The target is the EIIA component of the ascorbate-specific phosphotransferase system from Fusobacterium. Its site combines helices, loops and a little strand, with nonpolar patches flanked by charged residues.

Target sequence: MGIKDILGDKIQVVEKIETWEKAIEIGAQPLINSGKIKFGYVKSMIENIKNLGPYIILIPGVAMPHARPDENVLESSLSLLKVNEGVKFSENTDKVYLLFCLAAKDSSSHIEIIEKLADILGDEEKIEKLITSKTIGELKNNL

The starting binder, a 71-residue helical miniprotein: NTLTEEEKEEHLNYLYLVMTYVFAKKFISLRKKGAPEEKVERTRERAKRFFELYKEGDVEGMLELRKEVLQ

Predicted complex (target, then binder):
């Protein structure tokens, strides 16, 4: 129904992550742990960013790591990782604090996830509250 | 950023669609809050522009518009 239902317990807050590659691995871990994706999907997300640059940064402070649907996606799903100190995807980009890892089973099966995500990303007050959240309780309350 | 045609269709479909929805939702929110008309109209134009780029499959245009959003 809403974004909190889609995320379920696939929500994390950490203080610091050394590299953006680790941020993607950590952010996607709940998708692996819940049987939604295989690790090959995580490798694909990282490879895409290496090849294309940080194209997945959608608005200041917020990224949506993703890759194309393939056999590594078992169910469409979404996770959220908050990195309190932020992480840089390149020397020339500002820090990212919210990573929404998206996995889609096919080209069209995730429209509801995208719509609910857009509700969040289009709400400036909500994004500010999420970015300033420091604990998992605060983050969940502001979703 | 040089993208193959396959990469354009598979990676950027999500990005185009998400950005279109994001700016459409932002436009609605700003209108409800009574934001200045110039900001409301610019946000609406961004939603329309992302949607047109999505329909055209214009990868280079979308990446340039994204850069403007991030600045």
């Amino acid at each position: 129904m809403g974004i909190k239902d889609i995320l379920g317990d696939k929500i994390q807050v950490v203080e610091k992550i050394e590299t953006w590659e680790k941020a993607i691995e950590i952010g996607a871990q709940p998708l692996i742990n819940s049987g939604k994706i295989k690790f090959g999907y995580v490798k694909s997300m990282i490879e895409n960013i290496k090849n294309l640059g940080p194209y997945i940064i959608l608005i200041p402070g917020v990224a949506m790591p993703h890759a194309r649907p393939d056999e590594n996606v078992l169910e469409s799903s979404l996770s959220l990782l908050k990195v309190n100190e932020g992480v840089k995807f390149s020397e020339n980009t500002d820090k990212v604090y919210l990573l929404f890892c998206l996995a889609a089973k096919d080209s069209s099966s995730h429209i509801e996830i995208i719509e609910k995500l857009a509700d969040i990303l289009g709400d400036e007050e909500k994004i500010e509250k999420l970015i300033t959240s420091k604990t998992i309780g605060e983050l969940k309350n502001n979703l | 950023n040089t993208l193959t045609e396959e990469e354009k269709e598979e990676h950027l479909n999500y990005l185009y669609l998400v950005m279109t929805y994001v700016f459409a939702k932002k436009f609605i929110s700003l209108r409800k809050k009574g934001a200045p008309e110039e900001k409301v109209e610019r946000t609406r134009e961004r939603a329309k522009r992302f949607f047109e780029l999505y329909k055209e499959g214009d990868v280079e245009g979308m990446l340039e518009l994204r850069k403007e959003v991030l600045q």

Every structure and outcome here is computed, and none comes from a binding measurement. Each design applies swaps to the incumbent, the best binder so far.

## Design 1: positions 14 and 15

Problem: What do p.Tyr14Asn and p.Leu15Phe do in the binder's first helix?

Solution: Computed binding stays about level, and the start remains the incumbent. Asn14 gives up tyrosine's contacts with target His66, Pro69 and Ala104, but reaches Leu102 and Ile114 and hydrogen-bonds to His110. Phe15 touches target Tyr55 and Leu58, as leucine does. Gains and losses may cancel.

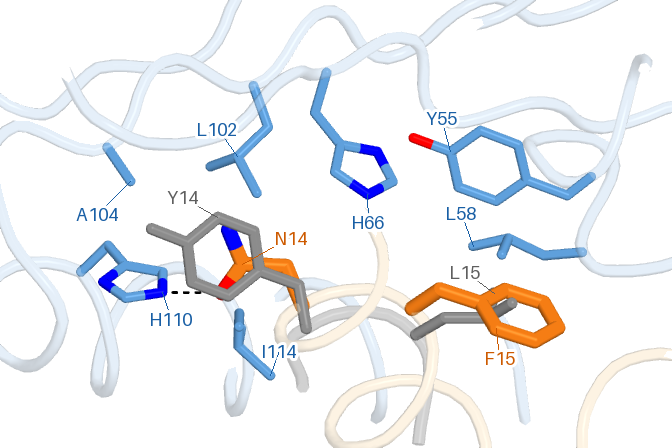
Swaps p.Tyr14Asn and p.Leu15Phe near target Tyr55, His66 and His110, with old side chains gray, new ones orange and target residues blue. Only one of the repeated predictions is pictured each time, with dashes for its possible hydrogen bonds; the text follows the consensus of the predictions, so the two can differ.

## Design 2: two methionines

Problem: How does the binder fare with p.Lys33Met in helix 1 and p.Leu70Met in helix 3?

Solution: It is a poorer predicted binder and is dropped. No reliable pose emerges, so only the old contacts offer clues. Methionine cannot reproduce Lys33's salt bridge with target Glu125, and may fit target Ile57, Ile59 and Pro60 less well than Leu70.

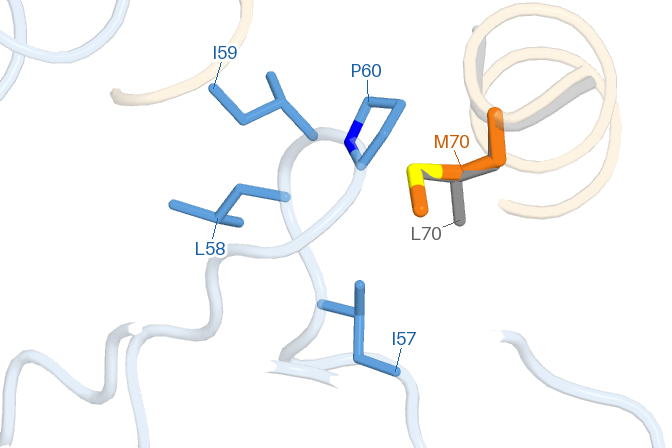
Swap p.Leu70Met beside target Ile57, Ile59 and Pro60.

## Design 3: along helix 1

Problem: What follows from p.Glu7Arg, p.His11Gln, p.Leu12Gln and p.Met19Phe?

Solution: The set is expected to reduce affinity and is discarded. Its placement is uncertain. In the incumbent, Glu7 has no steady partner, His11 hydrogen-bonds to target Asn48, Leu12 touches target Tyr55, and Met19 meets target Leu58. Polar glutamine may suit the Tyr55 ring poorly, but no swap is isolated.

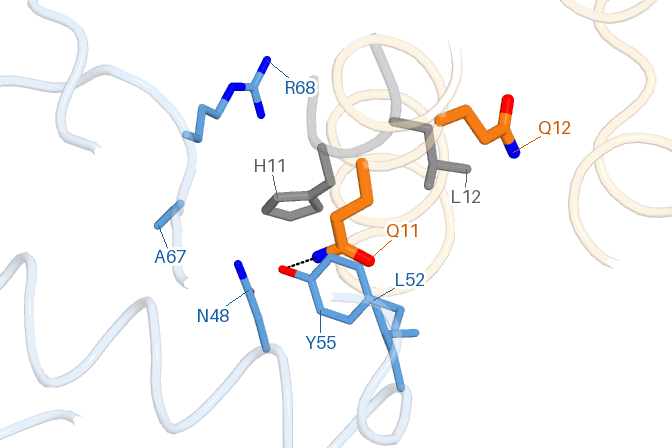
Swaps p.His11Gln and p.Leu12Gln near target Asn48, Leu52, Tyr55 and Arg68.

## Design 4: rings and a methionine

Problem: Do p.Tyr14Phe, p.Leu15His, p.Leu17Phe and p.Lys26Met, all in helix 1, change the prediction?

Solution: The score is much the same, so the incumbent stays. Phe14 lies along target residues 66 to 69, leaving Ala104 and His110. His15 trades target Leu58 for hydrogen bonds to His66 and the Tyr55 backbone. Phe17 only grazes the target, while Met26 loses the salt bridge to target Glu124.

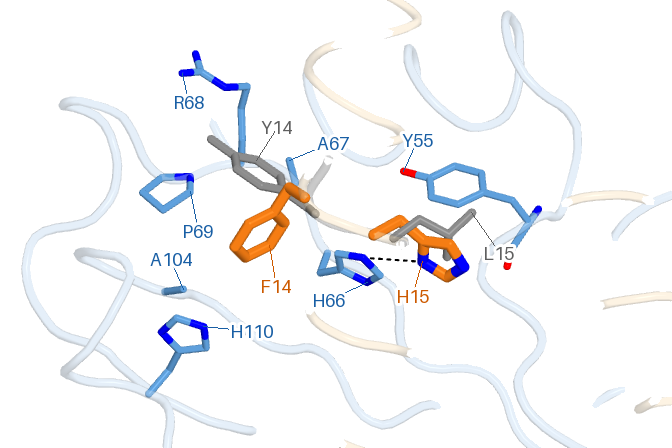
Swaps p.Tyr14Phe and p.Leu15His near target Tyr55, His66 and Pro69, with the old binder overlaid on the new pose.

## Design 5: position 29

Problem: What does p.Ser29Asn do further along helix 1?

Solution: The modelled interaction gets stronger, and this becomes the incumbent. Serine has no steady contact, whereas Asn29 hydrogen-bonds to the backbone of target Gly122. The longer amide probably reaches a backbone group that serine cannot.

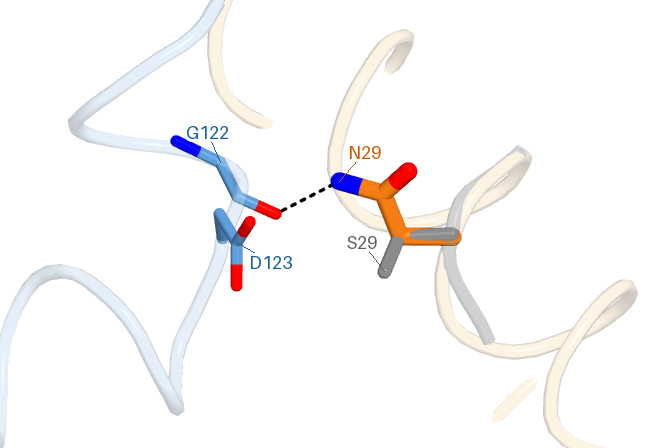
Swap p.Ser29Asn beside target Gly122 and Asp123.

## Design 6: helices 1 and 3

Problem: What happens with p.Glu10Asn, p.Leu12Tyr, p.Lys33Arg and p.Leu70Gln?

Solution: Computed binding goes down, and the swaps are set aside. The pose is too uncertain to read. Asn10 lacks the charge that pairs Glu10 with target Arg68, and Gln70 is polar where leucine meets target Ile57, Ile59 and Pro60. Either could matter, as could the larger Tyr12 or Arg33.

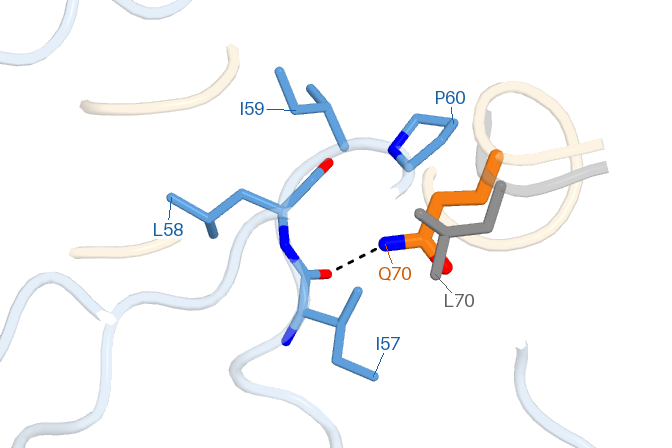
Swap p.Leu70Gln near target Ile57, Ile59 and Pro60.

## Design 7: position 11

Problem: His11 sits in the binding face of helix 1. What does p.His11Ile do?

Solution: The swap is expected to enhance affinity and is kept. Histidine's hydrogen bonds to target Asn48 and His66 disappear, while Ile11 nestles against Leu52 and Tyr55 and still touches Arg68. Binder Lys8 also gains contact with target Leu52. This pocket seems to prefer a nonpolar occupant.

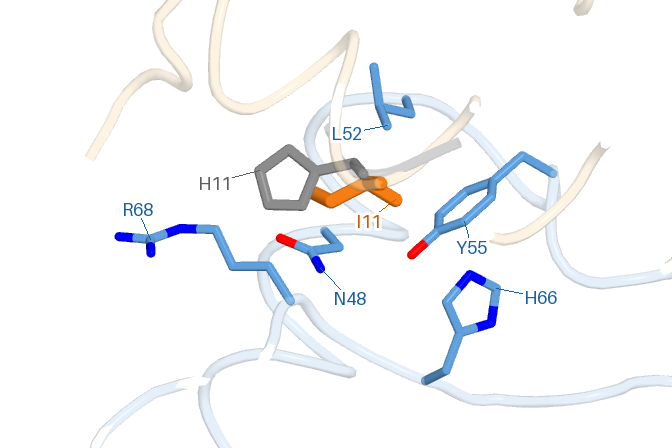
Swap p.His11Ile among target Asn48, Leu52, Tyr55, His66 and Arg68.

## Design 8: position 26

Problem: What is the effect of p.Lys26Met alone in helix 1?

Solution: Predicted affinity is essentially unchanged, and the incumbent holds. Met26 keeps lysine's contacts with target Gly122 and Glu124 but cannot form its salt bridge. That charge pair therefore appears dispensable.

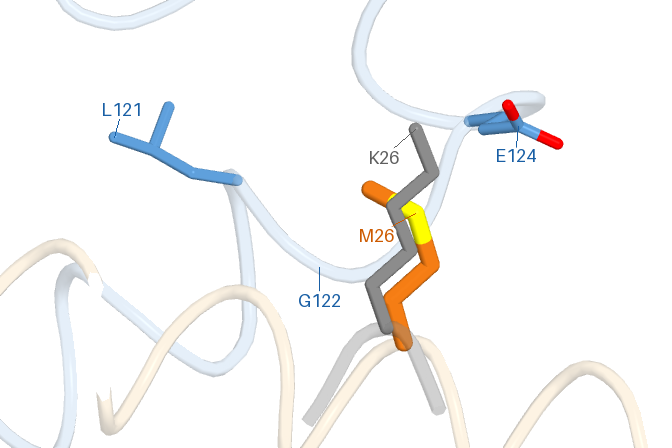
Swap p.Lys26Met beside target Leu121, Gly122 and Glu124.

## Design 9: the middle of helix 1

Problem: How do p.Tyr14Phe, p.Leu15Thr, p.Tyr21Leu and p.Lys26Met perform together?

Solution: The design is superior by the score, and all four carry forward. Phe14 adds target Leu102 and Ile114 to tyrosine's His66 and His110 contacts. Thr15 keeps target Tyr55, leaves Leu58 and hydrogen-bonds to His66. Leu21 meets target Ala118 instead of Ile114 and Glu115, and Met26 again forgoes the salt bridge.

Since p.Lys26Met alone is neutral, the gain probably involves the others. Nonpolar contact at 14 and a small hydrogen-bonding group at 15 are plausible contributors.

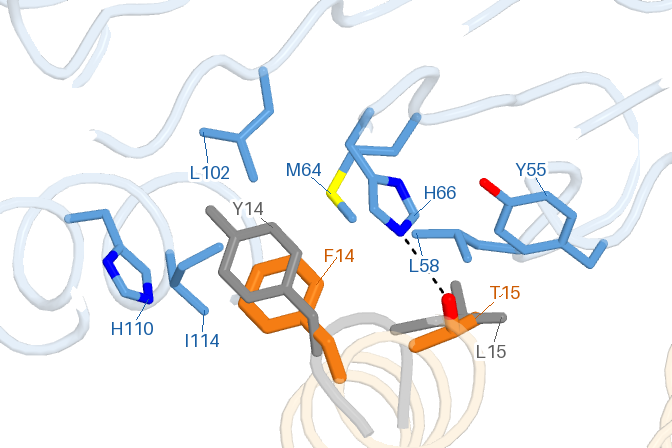
Swaps p.Tyr14Phe and p.Leu15Thr among target Tyr55, His66, Leu102, His110 and Ile114.

## Design 10: position 62

Problem: Does p.Met62Leu in helix 3 matter?

Solution: Computed binding barely moves, and Met62 stays. Neither side chain holds a steady target contact. Elsewhere, binder Phe14 gains target Met64 while binder Thr15 loses Tyr55, with no evident net effect.

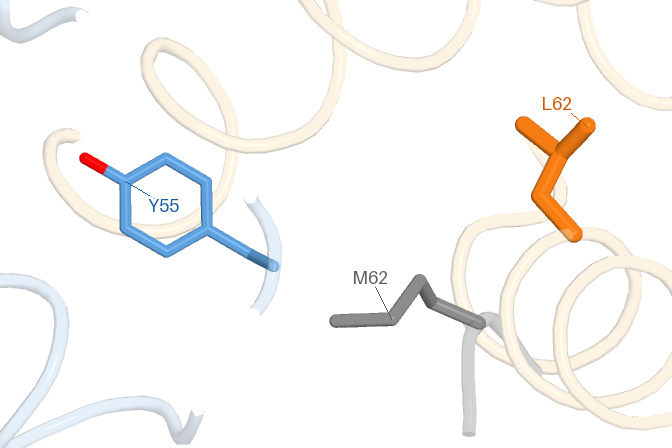
Swap p.Met62Leu with target Tyr55.

## Design 11: alanine at 11

Problem: What happens when p.Ile11Ala shortens this helix 1 side chain?

Solution: The modelled interaction is about as strong, and Ile11 is retained. Alanine keeps target Tyr55 but loses Leu52 and Arg68. This refines the lesson of design 7: removing histidine may matter more than adding isoleucine's bulk.

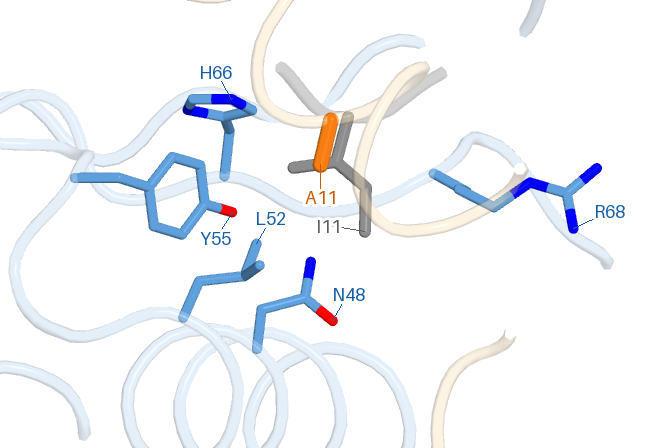
Swap p.Ile11Ala near target Leu52, Tyr55 and Arg68.

## Design 12: positions 23 and 65

Problem: What comes of p.Phe23Leu in helix 1 with p.Leu65Ile in helix 3?

Solution: This is a better predicted binder and takes over as incumbent. Leu23 loses phenylalanine's contact with target Ile59, and position 65 has no steady partner before or after. Binder Asn29 gains target Asp123, while binder Met26 loses Glu124. These contacts do not clearly explain the gain.

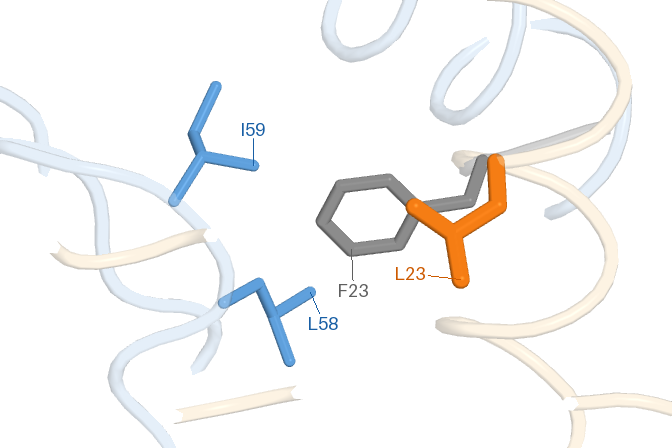
Swap p.Phe23Leu near target Leu58 and Ile59.

## Design 13: positions 8, 12, 21 and 25

Problem: How does helix 1 respond to p.Lys8Phe, p.Leu12Ile, p.Leu21Ile and p.Lys25His?

Solution: Computed binding goes down sharply, and the incumbent stands. Phe8 keeps target Leu52, and Ile21 rests against target Ala118, which leucine only brushes. Ile12, however, loses target Tyr55 and scarcely reaches Leu52, while His25 replaces the salt bridge to target Asp119 with a hydrogen bond. Both losses are suspects, as is the lower helix propensity of isoleucine.

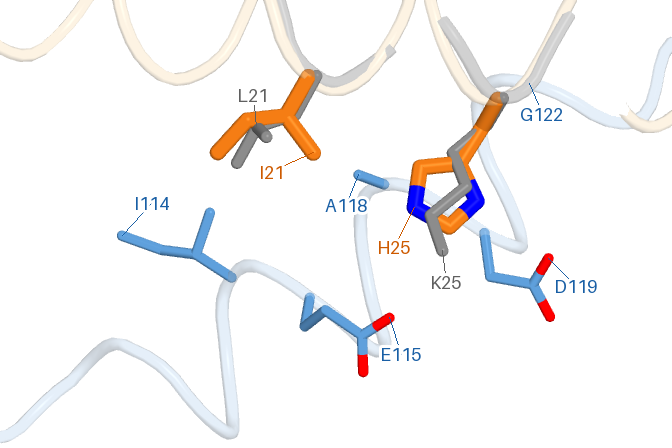
Swaps p.Lys25His and p.Leu21Ile near target Ile114, Ala118 and Asp119.

## Design 14: positions 17 and 45

Problem: What do p.Leu17Phe in helix 1 and p.Glu45Arg in helix 2 bring?

Solution: The pair is expected to enhance affinity and enters the incumbent. Neither position steadily touches the target before or after, and binder Phe14 even loses target His110. The contacts leave this result unexplained.

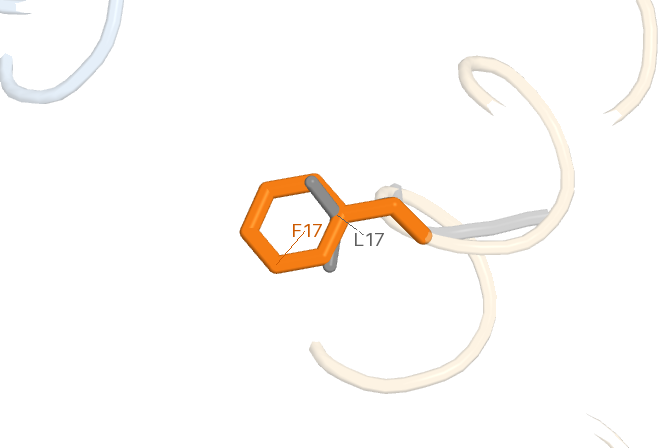
Swap p.Leu17Phe, with no target residue close enough to draw.

## Design 15: across the binder

Problem: What follows from p.Leu3Phe in the opening loop and p.Glu10Lys, p.Lys39Arg and p.Leu70Phe in helices 1, 2 and 3?

Solution: The design is inferior by the score and is not kept. Phe3 extends from target Asn51 to Asn48 and Leu52, and Arg39 preserves the bridge to target Glu124. But Lys10 loses the salt bridge to target Arg68, and Phe70 exchanges target Ile57 for Glu124. Reversing the charge near Arg68 is a plausible, unisolated cause.

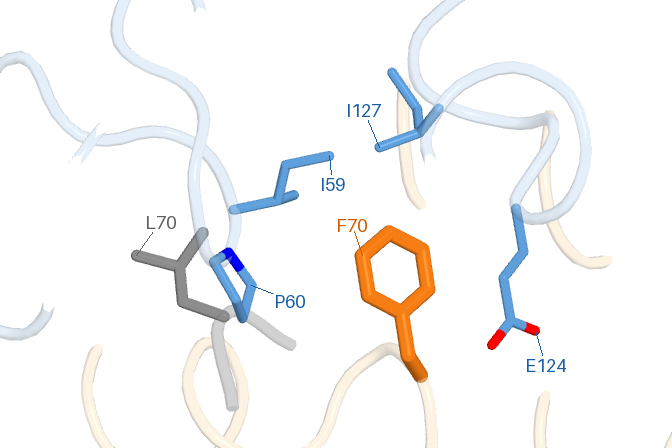
Swap p.Leu70Phe near target Ile59, Pro60 and Glu124, with the old binder overlaid on the new pose.

## Design 16: positions 12 and 29

Problem: How do p.Leu12Phe and p.Asn29Glu in helix 1 fare?

Solution: The modelled interaction gets weaker, so both are rejected. Phe12 keeps leucine's contacts with target Leu52 and Tyr55. Glu29 loses the hydrogen bond to target Gly122 and puts a negative charge beside target Asp123, making it the likelier cause.

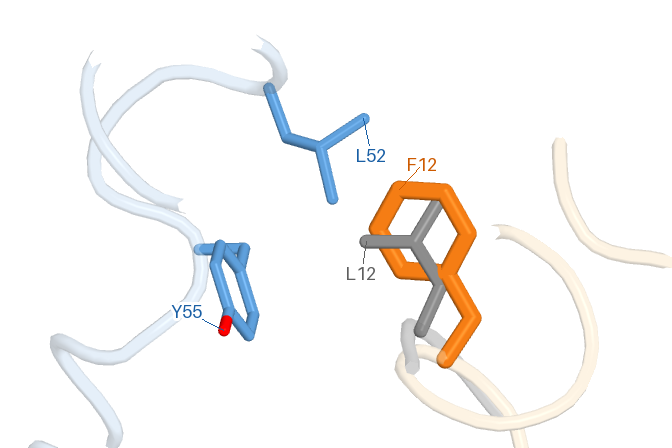
Swap p.Leu12Phe beside target Leu52 and Tyr55.

## What the target wants

The overall best is design 14, which accumulates the swaps of designs 5, 7, 9 and 12 along with its own. It is a far better predicted binder than the start, with a confidently modelled interface.

Final sequence: NTLTEEEKEEILNFTYFVMTLVLAKMFINLRKKGAPEEKVERTRRRAKRFFELYKEGDVEGMLEIRKEVLQ

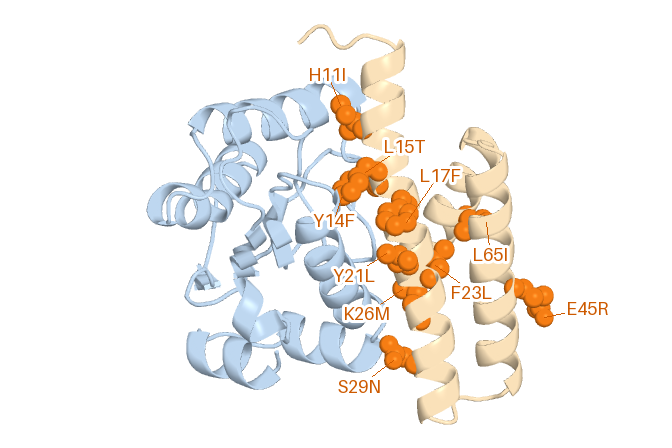
The final complex, with the target pale blue, the binder pale orange and side chains that differ from the start as orange spheres.

The predictions favor an interface carried by helix 1. Against target Leu52 and Tyr55, they favor isoleucine or alanine at binder position 11 and leucine at 12. Binder Phe14 suits target His66, Leu102 and Ile114, with Thr15 hydrogen-bonding to His66. Nonpolar binder residues 18, 19 and 22 cover target Met64, Leu58, Ala118 and Leu121, though 18 and 22 are never varied. From helix 3, Leu70 covers target Ile57, Ile59 and Pro60, and Arg66 hydrogen-bonds to the target's backbone.

Around this core, the predictions favor a neutral amide at binder position 29 for the backbone of target Gly122. They also retain complementary charges: binder Glu7 and Glu10 for target Arg68, and binder Lys25, Lys33 and Lys39 for target Asp119, Glu125 and Glu124 respectively. Position 26 can do without its charge.

The predictions caution against an acid at 29, losing the charge at 10, 25 or 33, and replacing Leu12 or Leu70, although each of these warnings rests on swaps made in combination.